# Tuning a minibinder against a terminase domain

The target was a terminase ATPase subunit N-terminal domain-containing protein from Nitrospirota, possibly just one domain of it: MLYWTYSKQQIAAIFGVNRSTVYSWEGRGLPVRRPERSGRPAKVDFEEALRWFLDYEEIRGTSKEGLEILEKAIRERKAKYYG

The starting binder was a three-helix design of 94 residues: SEGEGGEEEERRERDLMELARRVHELVKLFVNFRRRAKSERIVDELIRRITEIVNGLFEALSSGRKSLDEVIDILEDRFLKVLEEGLEEERRLQ

The predicted pose of the binder on its target:
Amino acid sequence: MLYWTYSKQQIAAIFGVNRSTVYSWEGRGLPVRRPERSGRPAKVDFEEALRWFLDYEEIRGTSKEGLEILEKAIRERKAKYYG
Amino acid sequence: SEGEGGEEEERRERDLMELARRVHELVKLFVNFRRRAKSERIVDELIRRITEIVNGLFEALSSGRKSLDEVIDILEDRFLKVLEEGLEEERRLQ
């Protein structure tokens, strides 16, 4: 499995939140890797951040609209790459 | 032959940030999947598969082995394939 870590700014962009939100996640227990080399402070693992995001966002079952958006995206990319 | 390192670092950071924004568009689709999914095992498996794709593409872009356009094409193809397979597996459980 490839190991890779992200800055808090990158994580914020990946999840569409402000950097301050990522800092608040850290304060509430989001695992953050120690900086082993000189460079950016604190590093974040994508899988741990994704799991945090799914818990942080209150996800409720909604309309079939969300499922149709997903299915449309899948069809369009399948046609582009395999069709 | 002078301070071009600063410009290259800025281009690389812009590319990494653009990749991050493109991942966000797909994360929104993952949220749509998560809302419908009933199997925590399937969600967990898909999170791991998505993580491998995203880590690999950020590493490839950071190292210069792939261009921004290449990683975006791979991202959109592979991420959506994972979501498609997750939906199919969820349907078979229903």

The site was largely helical. Binder helix 1 ran from target Ile14 and Phe15 across Phe53 and Leu54 to Leu67 and Leu70. Helix 2 covered target Phe46 and a loop bearing Leu2, Trp4 and Tyr6, while helix 3 met the target helix carrying Ile74, Arg77 and Lys78. Every structure and binding effect here was computed, not measured.

## Round 1: N32T+T51K+N55L

N32T+T51K+N55L was predicted to impair binding severely. Binder Asn55 had hydrogen-bonded to target Tyr6 and the Leu2 backbone, whereas leucine could only pack against nearby aromatics. Binder Thr32 also lost a hydrogen bond to the target Gly66 backbone. These losses may have outweighed a new salt bridge from binder Lys51 to target Glu47. The starting design remained the incumbent, the best so far.

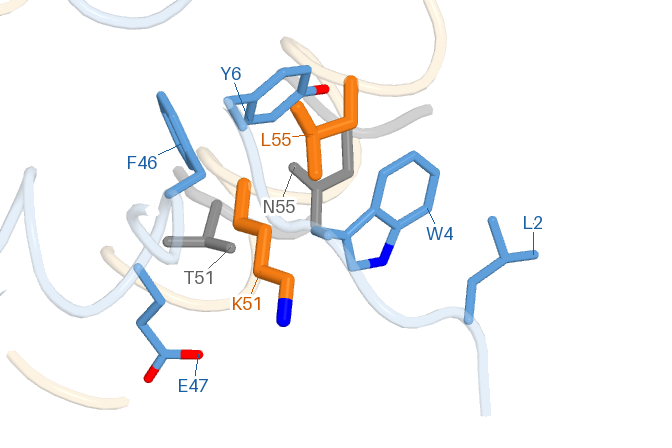
N55L and T51K beside target Leu2, Trp4, Tyr6, Phe46 and Glu47, with old side chains gray, new ones orange and target residues blue. In every panel, a dashed line is a polar contact in that particular model; the description keeps to bonds found in a majority of the models.

## Round 2: N55W+F58Y

The calculation strongly disfavored N55W+F58Y. Binder Trp55 touched target Trp4 but made neither of asparagine's hydrogen bonds, and binder Tyr58 lost Trp4 while keeping Tyr6 and Ile14. As in round 1, the target loop seemed to need a compact amide more than extra hydrophobic surface.

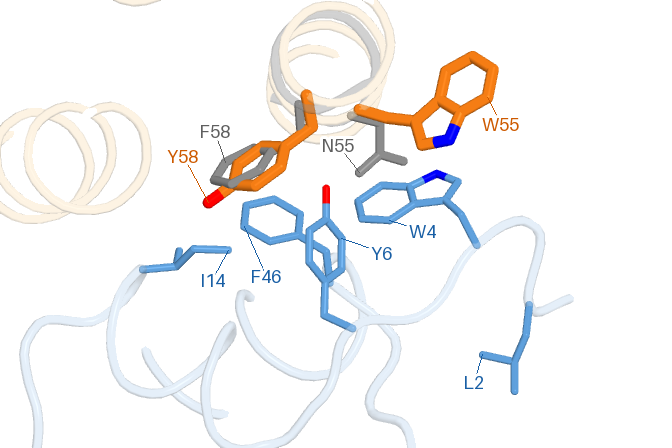
N55W and F58Y among target Leu2, Trp4, Tyr6, Ile14 and Phe46.

## Round 3: N32Q+G56M+F58V

N32Q+G56M+F58V left predicted binding about the same and was not kept. Binder Gln32 touched target Gly66 without the hydrogen bond, and Met56 found no steady partner. Binder Val58 retained target Trp4 and Tyr6 but lost Ile14. Neither the Gly66 bond nor a ring at binder position 58 appeared essential.

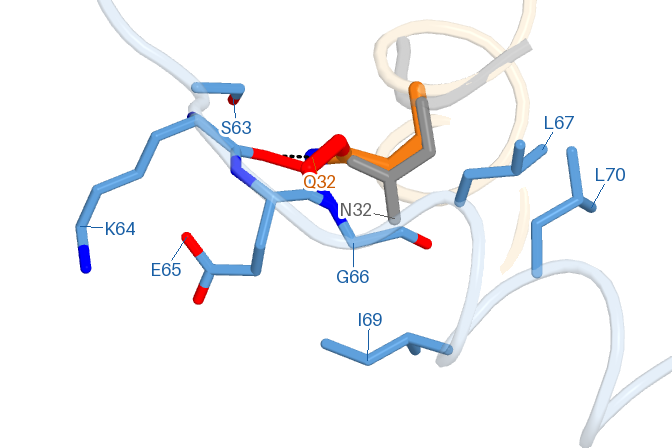
N32Q near target Gly66, Leu67, Ile69 and Leu70.

## Round 4: H24N+L87Y

H24N+L87Y was predicted to improve binding and became the incumbent. Binder His24 had rested against target Ile14, Phe15 and Gly16; the smaller Asn24 kept Ile14 and hydrogen-bonded to its backbone. Binder Tyr87 gave up leucine's contacts with target Leu67 and Leu70 and made no steady replacements in this model. The new hydrogen bond offered a plausible explanation, but neither substitution was tested alone.

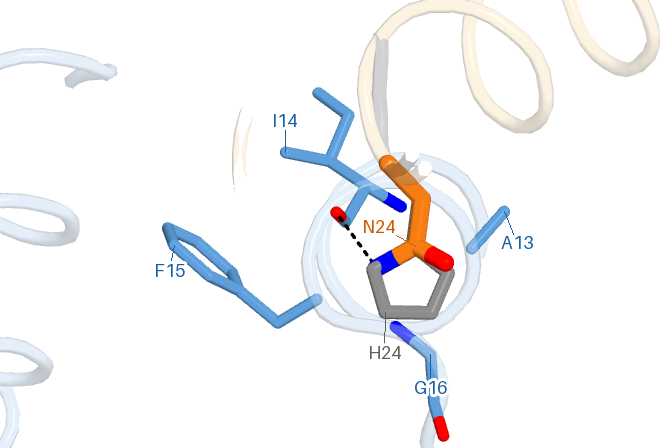
H24N beside target Ala13 through Gly16, with the old binder overlaid on the new pose.

## Round 5: V23A+V31I

The calculation was indifferent to V23A+V31I, so the incumbent stayed. Shortening binder Val23 removed its contact with target Ile14, while the longer Ile31 reached target Phe53, which valine had only grazed. A small loss and a small gain in packing may have cancelled.

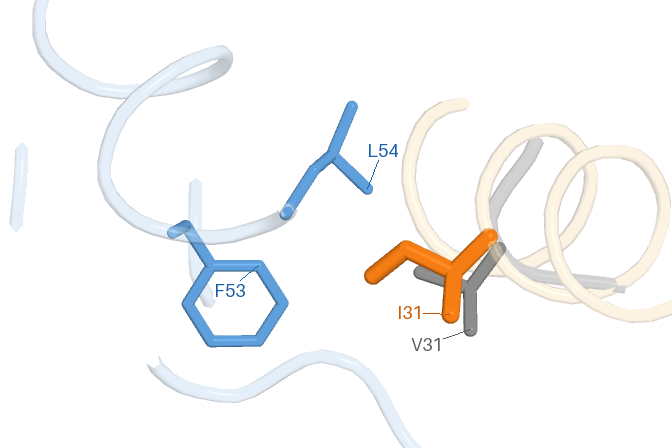
V31I near target Phe53 and Leu54, with the old binder overlaid on the new pose.

## Round 6: A20Y+N24M

A20Y+N24M was expected to hurt badly. Binder Tyr20 met target Trp4 and Ile14 in place of Ala13, and Met24 exchanged the backbone hydrogen bond for added packing against target Phe15 and Phe53. The binder shifted, and its Met17, Val23 and Val27 each lost a contact. The larger side chains probably did not fit the original seating of helix 1.

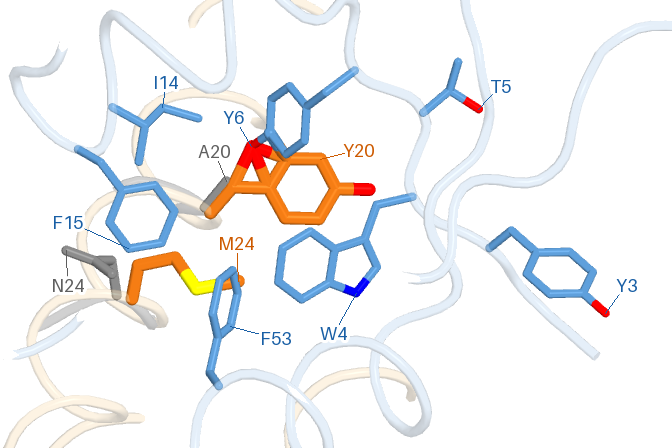
N24M and A20Y near target Trp4, Ile14, Phe15 and Phe53, with the old binder overlaid on the new pose.

## Round 7: L16Y+S62Y

L16Y+S62Y was expected neither to help nor to hurt, and was dropped. Binder Tyr16 merely brushed target Gln10, as leucine had, and Tyr62 lay against target Trp4, as serine had. The rings found no new partners at this edge of the site.

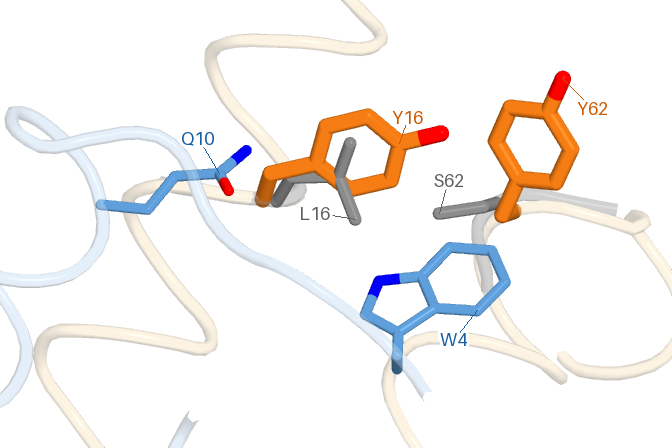
S62Y and L16Y beside target Trp4 and Gln10.

## Round 8: N24I+V27D+S62F

Predicted binding was sharply impaired by N24I+V27D+S62F. The binder could not be placed reliably, so its new contacts were unknown. Binder Ile24 could not have made asparagine's side-chain hydrogen bond, and Asp27 put a charge where valine had touched target Phe15. Burying that carboxylate would probably have been costly.

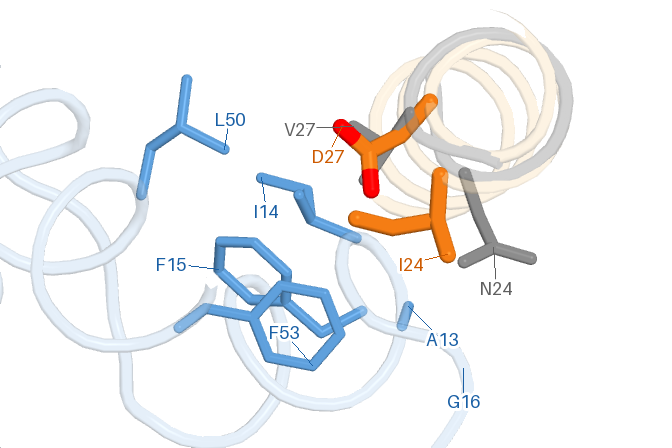
N24I and V27D laid onto the earlier pose, near target Ile14, Phe15, Leu50 and Phe53.

## Round 9: E52D+E59P

E52D+E59P made little difference to the prediction, and the incumbent held. Binder Asp52 traded contact with target Met1 for a hydrogen bond to the Leu2 backbone, while binder Pro59 kept target Trp4 but lost Leu2. Proline usually strains a helix, yet no net penalty appeared here.

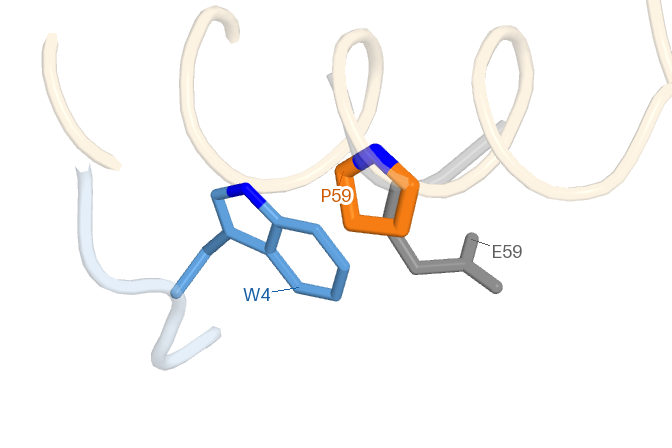
E59P beside target Trp4, with the old binder overlaid on the new pose.

## Round 10: R36Y+A60L+Y87L

R36Y+A60L+Y87L came out level in the calculation and was not adopted. Binder Tyr36 gained target Leu67, and the restored Leu87 met target Leu67, Leu70 and Glu71; binder Leu60 stayed off the interface. The pose shifted, bringing both Glu25 and the like-charged Arg22 of the binder near target Arg77. Added contacts thus brought no predicted gain.

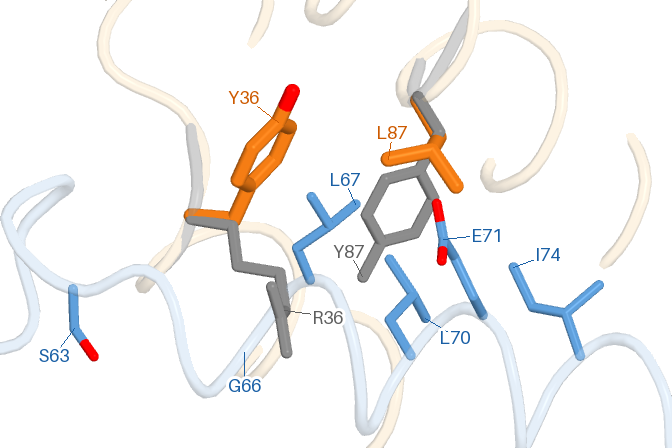
R36Y and Y87L near target Leu67, Leu70 and Glu71, with the old binder overlaid on the new pose.

## Round 11: N24T+T51R+S62T

N24T+T51R+S62T was heavily disfavored by the calculation. No trustworthy complex emerged to explain why. Binder Thr24 may have been too short to bond to the target Ile14 backbone, and Arg51 may have crowded the spot where threonine had met target Phe46 and Glu47.

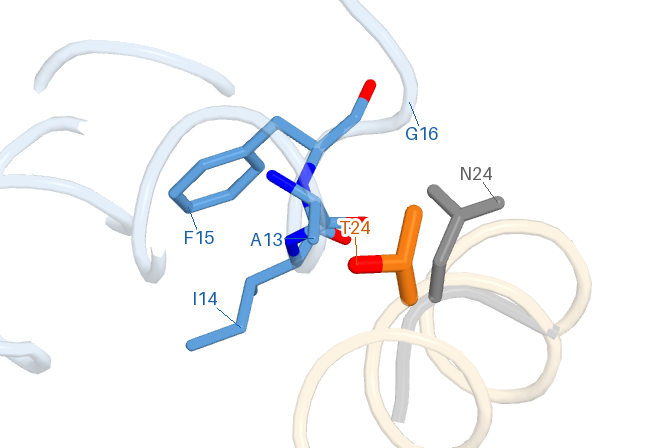
N24T laid onto the earlier pose, beside target Ala13 through Gly16.

## Round 12: K28R+I47Y+N55W

K28R+I47Y+N55W was predicted to impair binding greatly, and its placement was uncertain. Binder Lys28 had lacked a steady partner, so suspicion fell on the other two substitutions. Ile47 had nestled against target Glu47, Leu50, Arg51 and Leu54, where tyrosine might not fit, and Trp55 again removed the amide that bonded to the target loop.

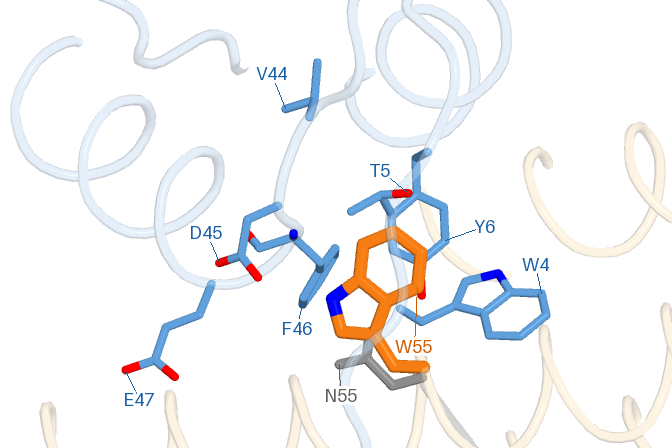
N55W laid onto the earlier pose, near target Trp4, Tyr6 and Phe46.

## Round 13: T51F+E52N

T51F+E52N was expected to hurt a great deal. Binder Phe51 kept target Phe46 and Glu47 and picked up Met1, which binder position 52 released. These contacts did not account for so large a drop. Still, lysine, arginine and phenylalanine at binder position 51 had all accompanied steep losses, suggesting a preference for something small.

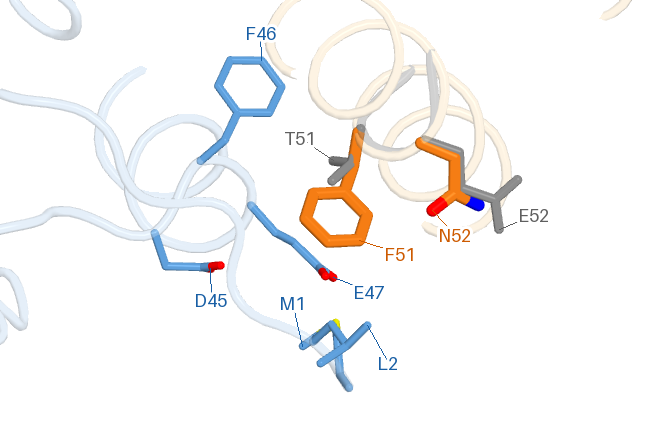
T51F and E52N near target Met1, Phe46 and Glu47, with the old binder overlaid on the new pose.

## Round 14: R36Y+R41E+L46V

The calculation favored R36Y+R41E+L46V, making it the new incumbent. Binder Tyr36 lay against target Leu67, where arginine had held no steady contact, and binder Leu29 gained target Ile69, Leu70 and Ala73. Binder Glu41 and Val46, like their predecessors, sat off the interface. Helix 2 lost some packing, but its Arg48 no longer sat near the like-charged target Arg51.

Better coverage of the hydrophobic patch may have helped. However, R36Y had also been part of the neutral round 10, so indirect effects of its companions could not be excluded.

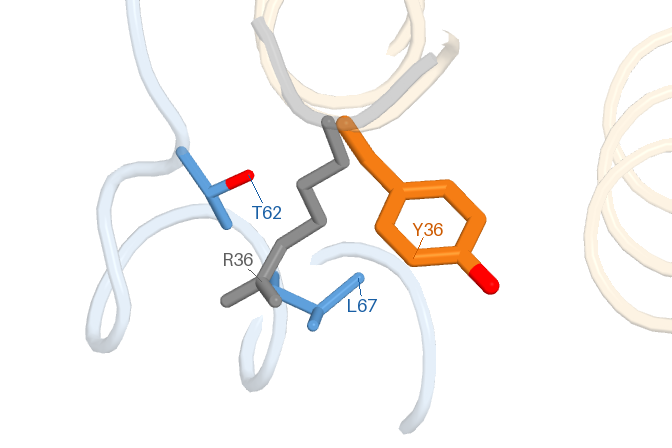
R36Y near target Thr62 and Leu67, with the old binder overlaid on the new pose.

## Round 15: A20M+F30Q+R34I

With A20M+F30Q+R34I, binding was predicted to be severely impaired. Binder Phe30 had covered target Leu50 and Leu54, but the polar Gln30 scarcely reached Leu50. Binder Ile34 kept target Leu54 and lost Ile59. Binder Met20 spread onto target Gln10 and Ile14, while the neighboring Met17 lost target Gln9 and Gln10. Both lost hydrophobic packing and crowding were plausible causes.

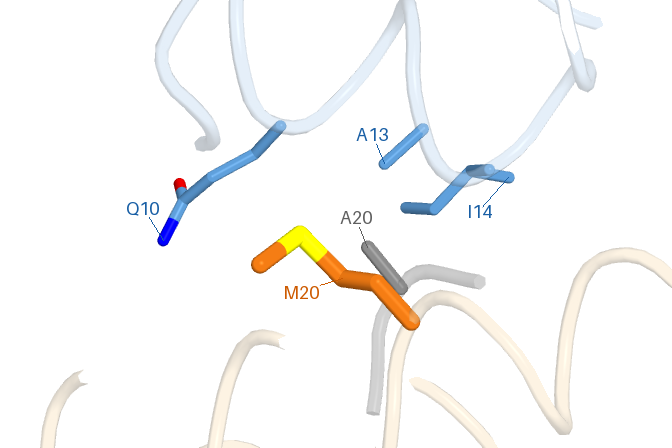
A20M beside target Gln10, Ala13 and Ile14.

## Round 16: E18L+N32E

No appreciable change was predicted for E18L+N32E, and it was set aside. Binder position 18 had no steady target contact in either form. Binder Asn32 had regained its hydrogen bond to target Gly66 in the incumbent, after losing it in round 4. Glu32 kept only the packing, again suggesting that the bond was dispensable.

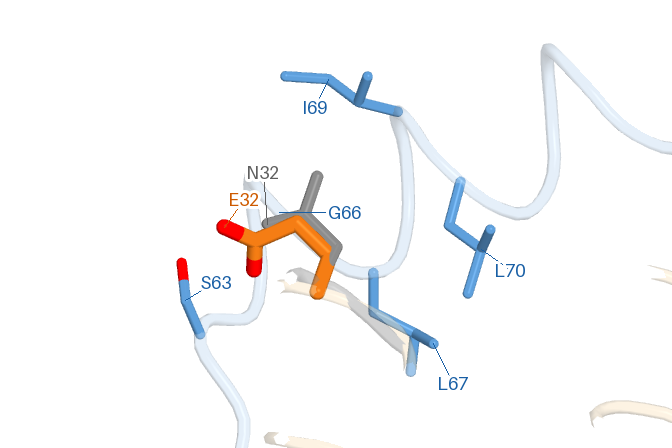
N32E near target Ser63, Gly66, Leu67 and Leu70.

## Round 17: A20S+N24F+I47L

A20S+N24F+I47L was strongly disfavored by the calculation. Binder Phe24 left target Ile14 for Phe15 and Phe53, and the pose shifted. Binder Ser20 moved from target Ala13 to hydrogen-bond with Tyr6, while binder Leu47 held none of isoleucine's contacts. As in round 6, a large hydrophobic residue at position 24 may have pulled helix 1 out of place.

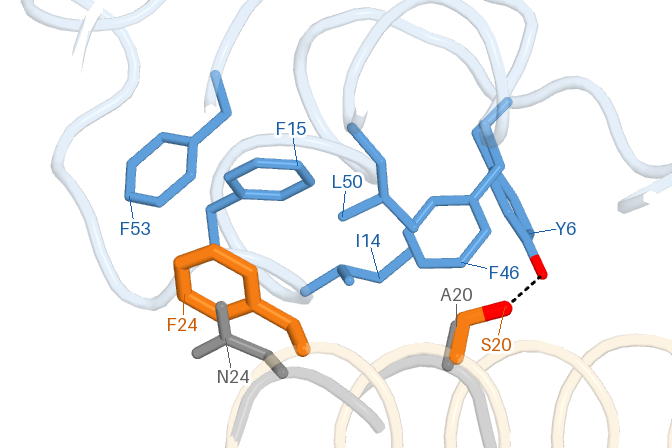
N24F and A20S near target Tyr6, Ile14, Phe15 and Phe53, with the old binder overlaid on the new pose.

## Round 18: A20S+N24H+D69E

A20S+N24H+D69E was predicted to leave binding essentially unchanged, so the incumbent stood. Binder Ser20 stayed on target Ala13, His24 resumed its contacts with target Ile14, Phe15 and Gly16, and binder Glu69 had no steady partner. Serine therefore seemed an unlikely sole cause of the loss in round 17. Histidine's showing also cautioned against crediting round 4 entirely to Asn24.

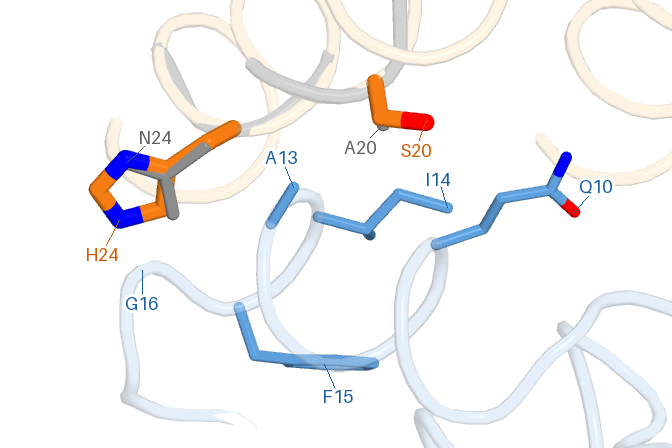
N24H and A20S beside target Ala13, Ile14, Phe15 and Gly16.

## The final design and what the target favored

The best design overall came from round 14: SEGEGGEEEERRERDLMELARRVNELVKLFVNFRRYAKSEEIVDEVIRRITEIVNGLFEALSSGRKSLDEVIDILEDRFLKVLEEGYEEERRLQ

It carried H24N+R36Y+R41E+L46V+L87Y and was predicted to bind far better than the start, with a confidently modelled interface. In this complex, binder Tyr87 did reach the target, touching Leu67, Glu71 and Ile74 and hydrogen-bonding to Glu71.

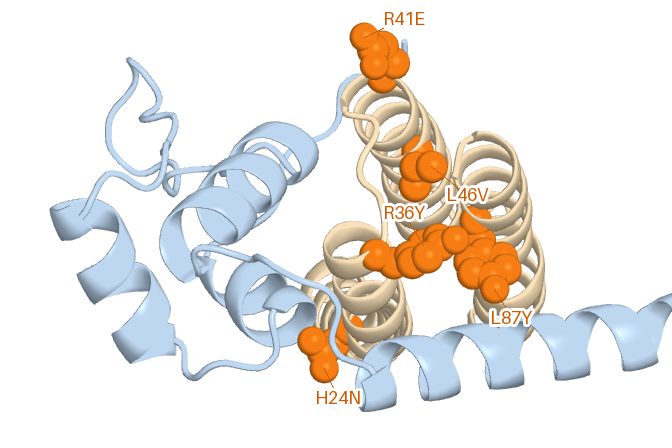
The whole final complex, with the target pale blue, the binder pale orange and side chains that differ from the start as orange spheres.

Because substitutions always came in groups, the preferences at single positions remained inferences. On binder helix 1, the predictions favored a small residue at 20 against target Ala13, and asparagine or histidine at 24 beside target Ile14. They also favored hydrophobic Val27 and Phe30 over target Phe15, Leu50 and Leu54, with binder Leu29, Tyr36 and helix 3's Tyr87 around the target's Leu67 and Leu70 patch.

On helix 2, they favored Asn55 for its hydrogen bonds to the target loop, compact Thr51 against target Phe46, Ile47 against target Leu50, and a nonpolar residue at 58. Acidic binder residues Asp44, Asp77, Glu84 and Glu88 paired with target Arg51, Arg77 and Lys78, although their importance went untested.

Binder positions 16, 23, 31 and 59 tolerated the changes tried. The predictions argued against bulk at 20 or 51, hydrophobic residues or threonine at 24, charged or polar groups at 27 and 30, and loss of the Asn55 amide.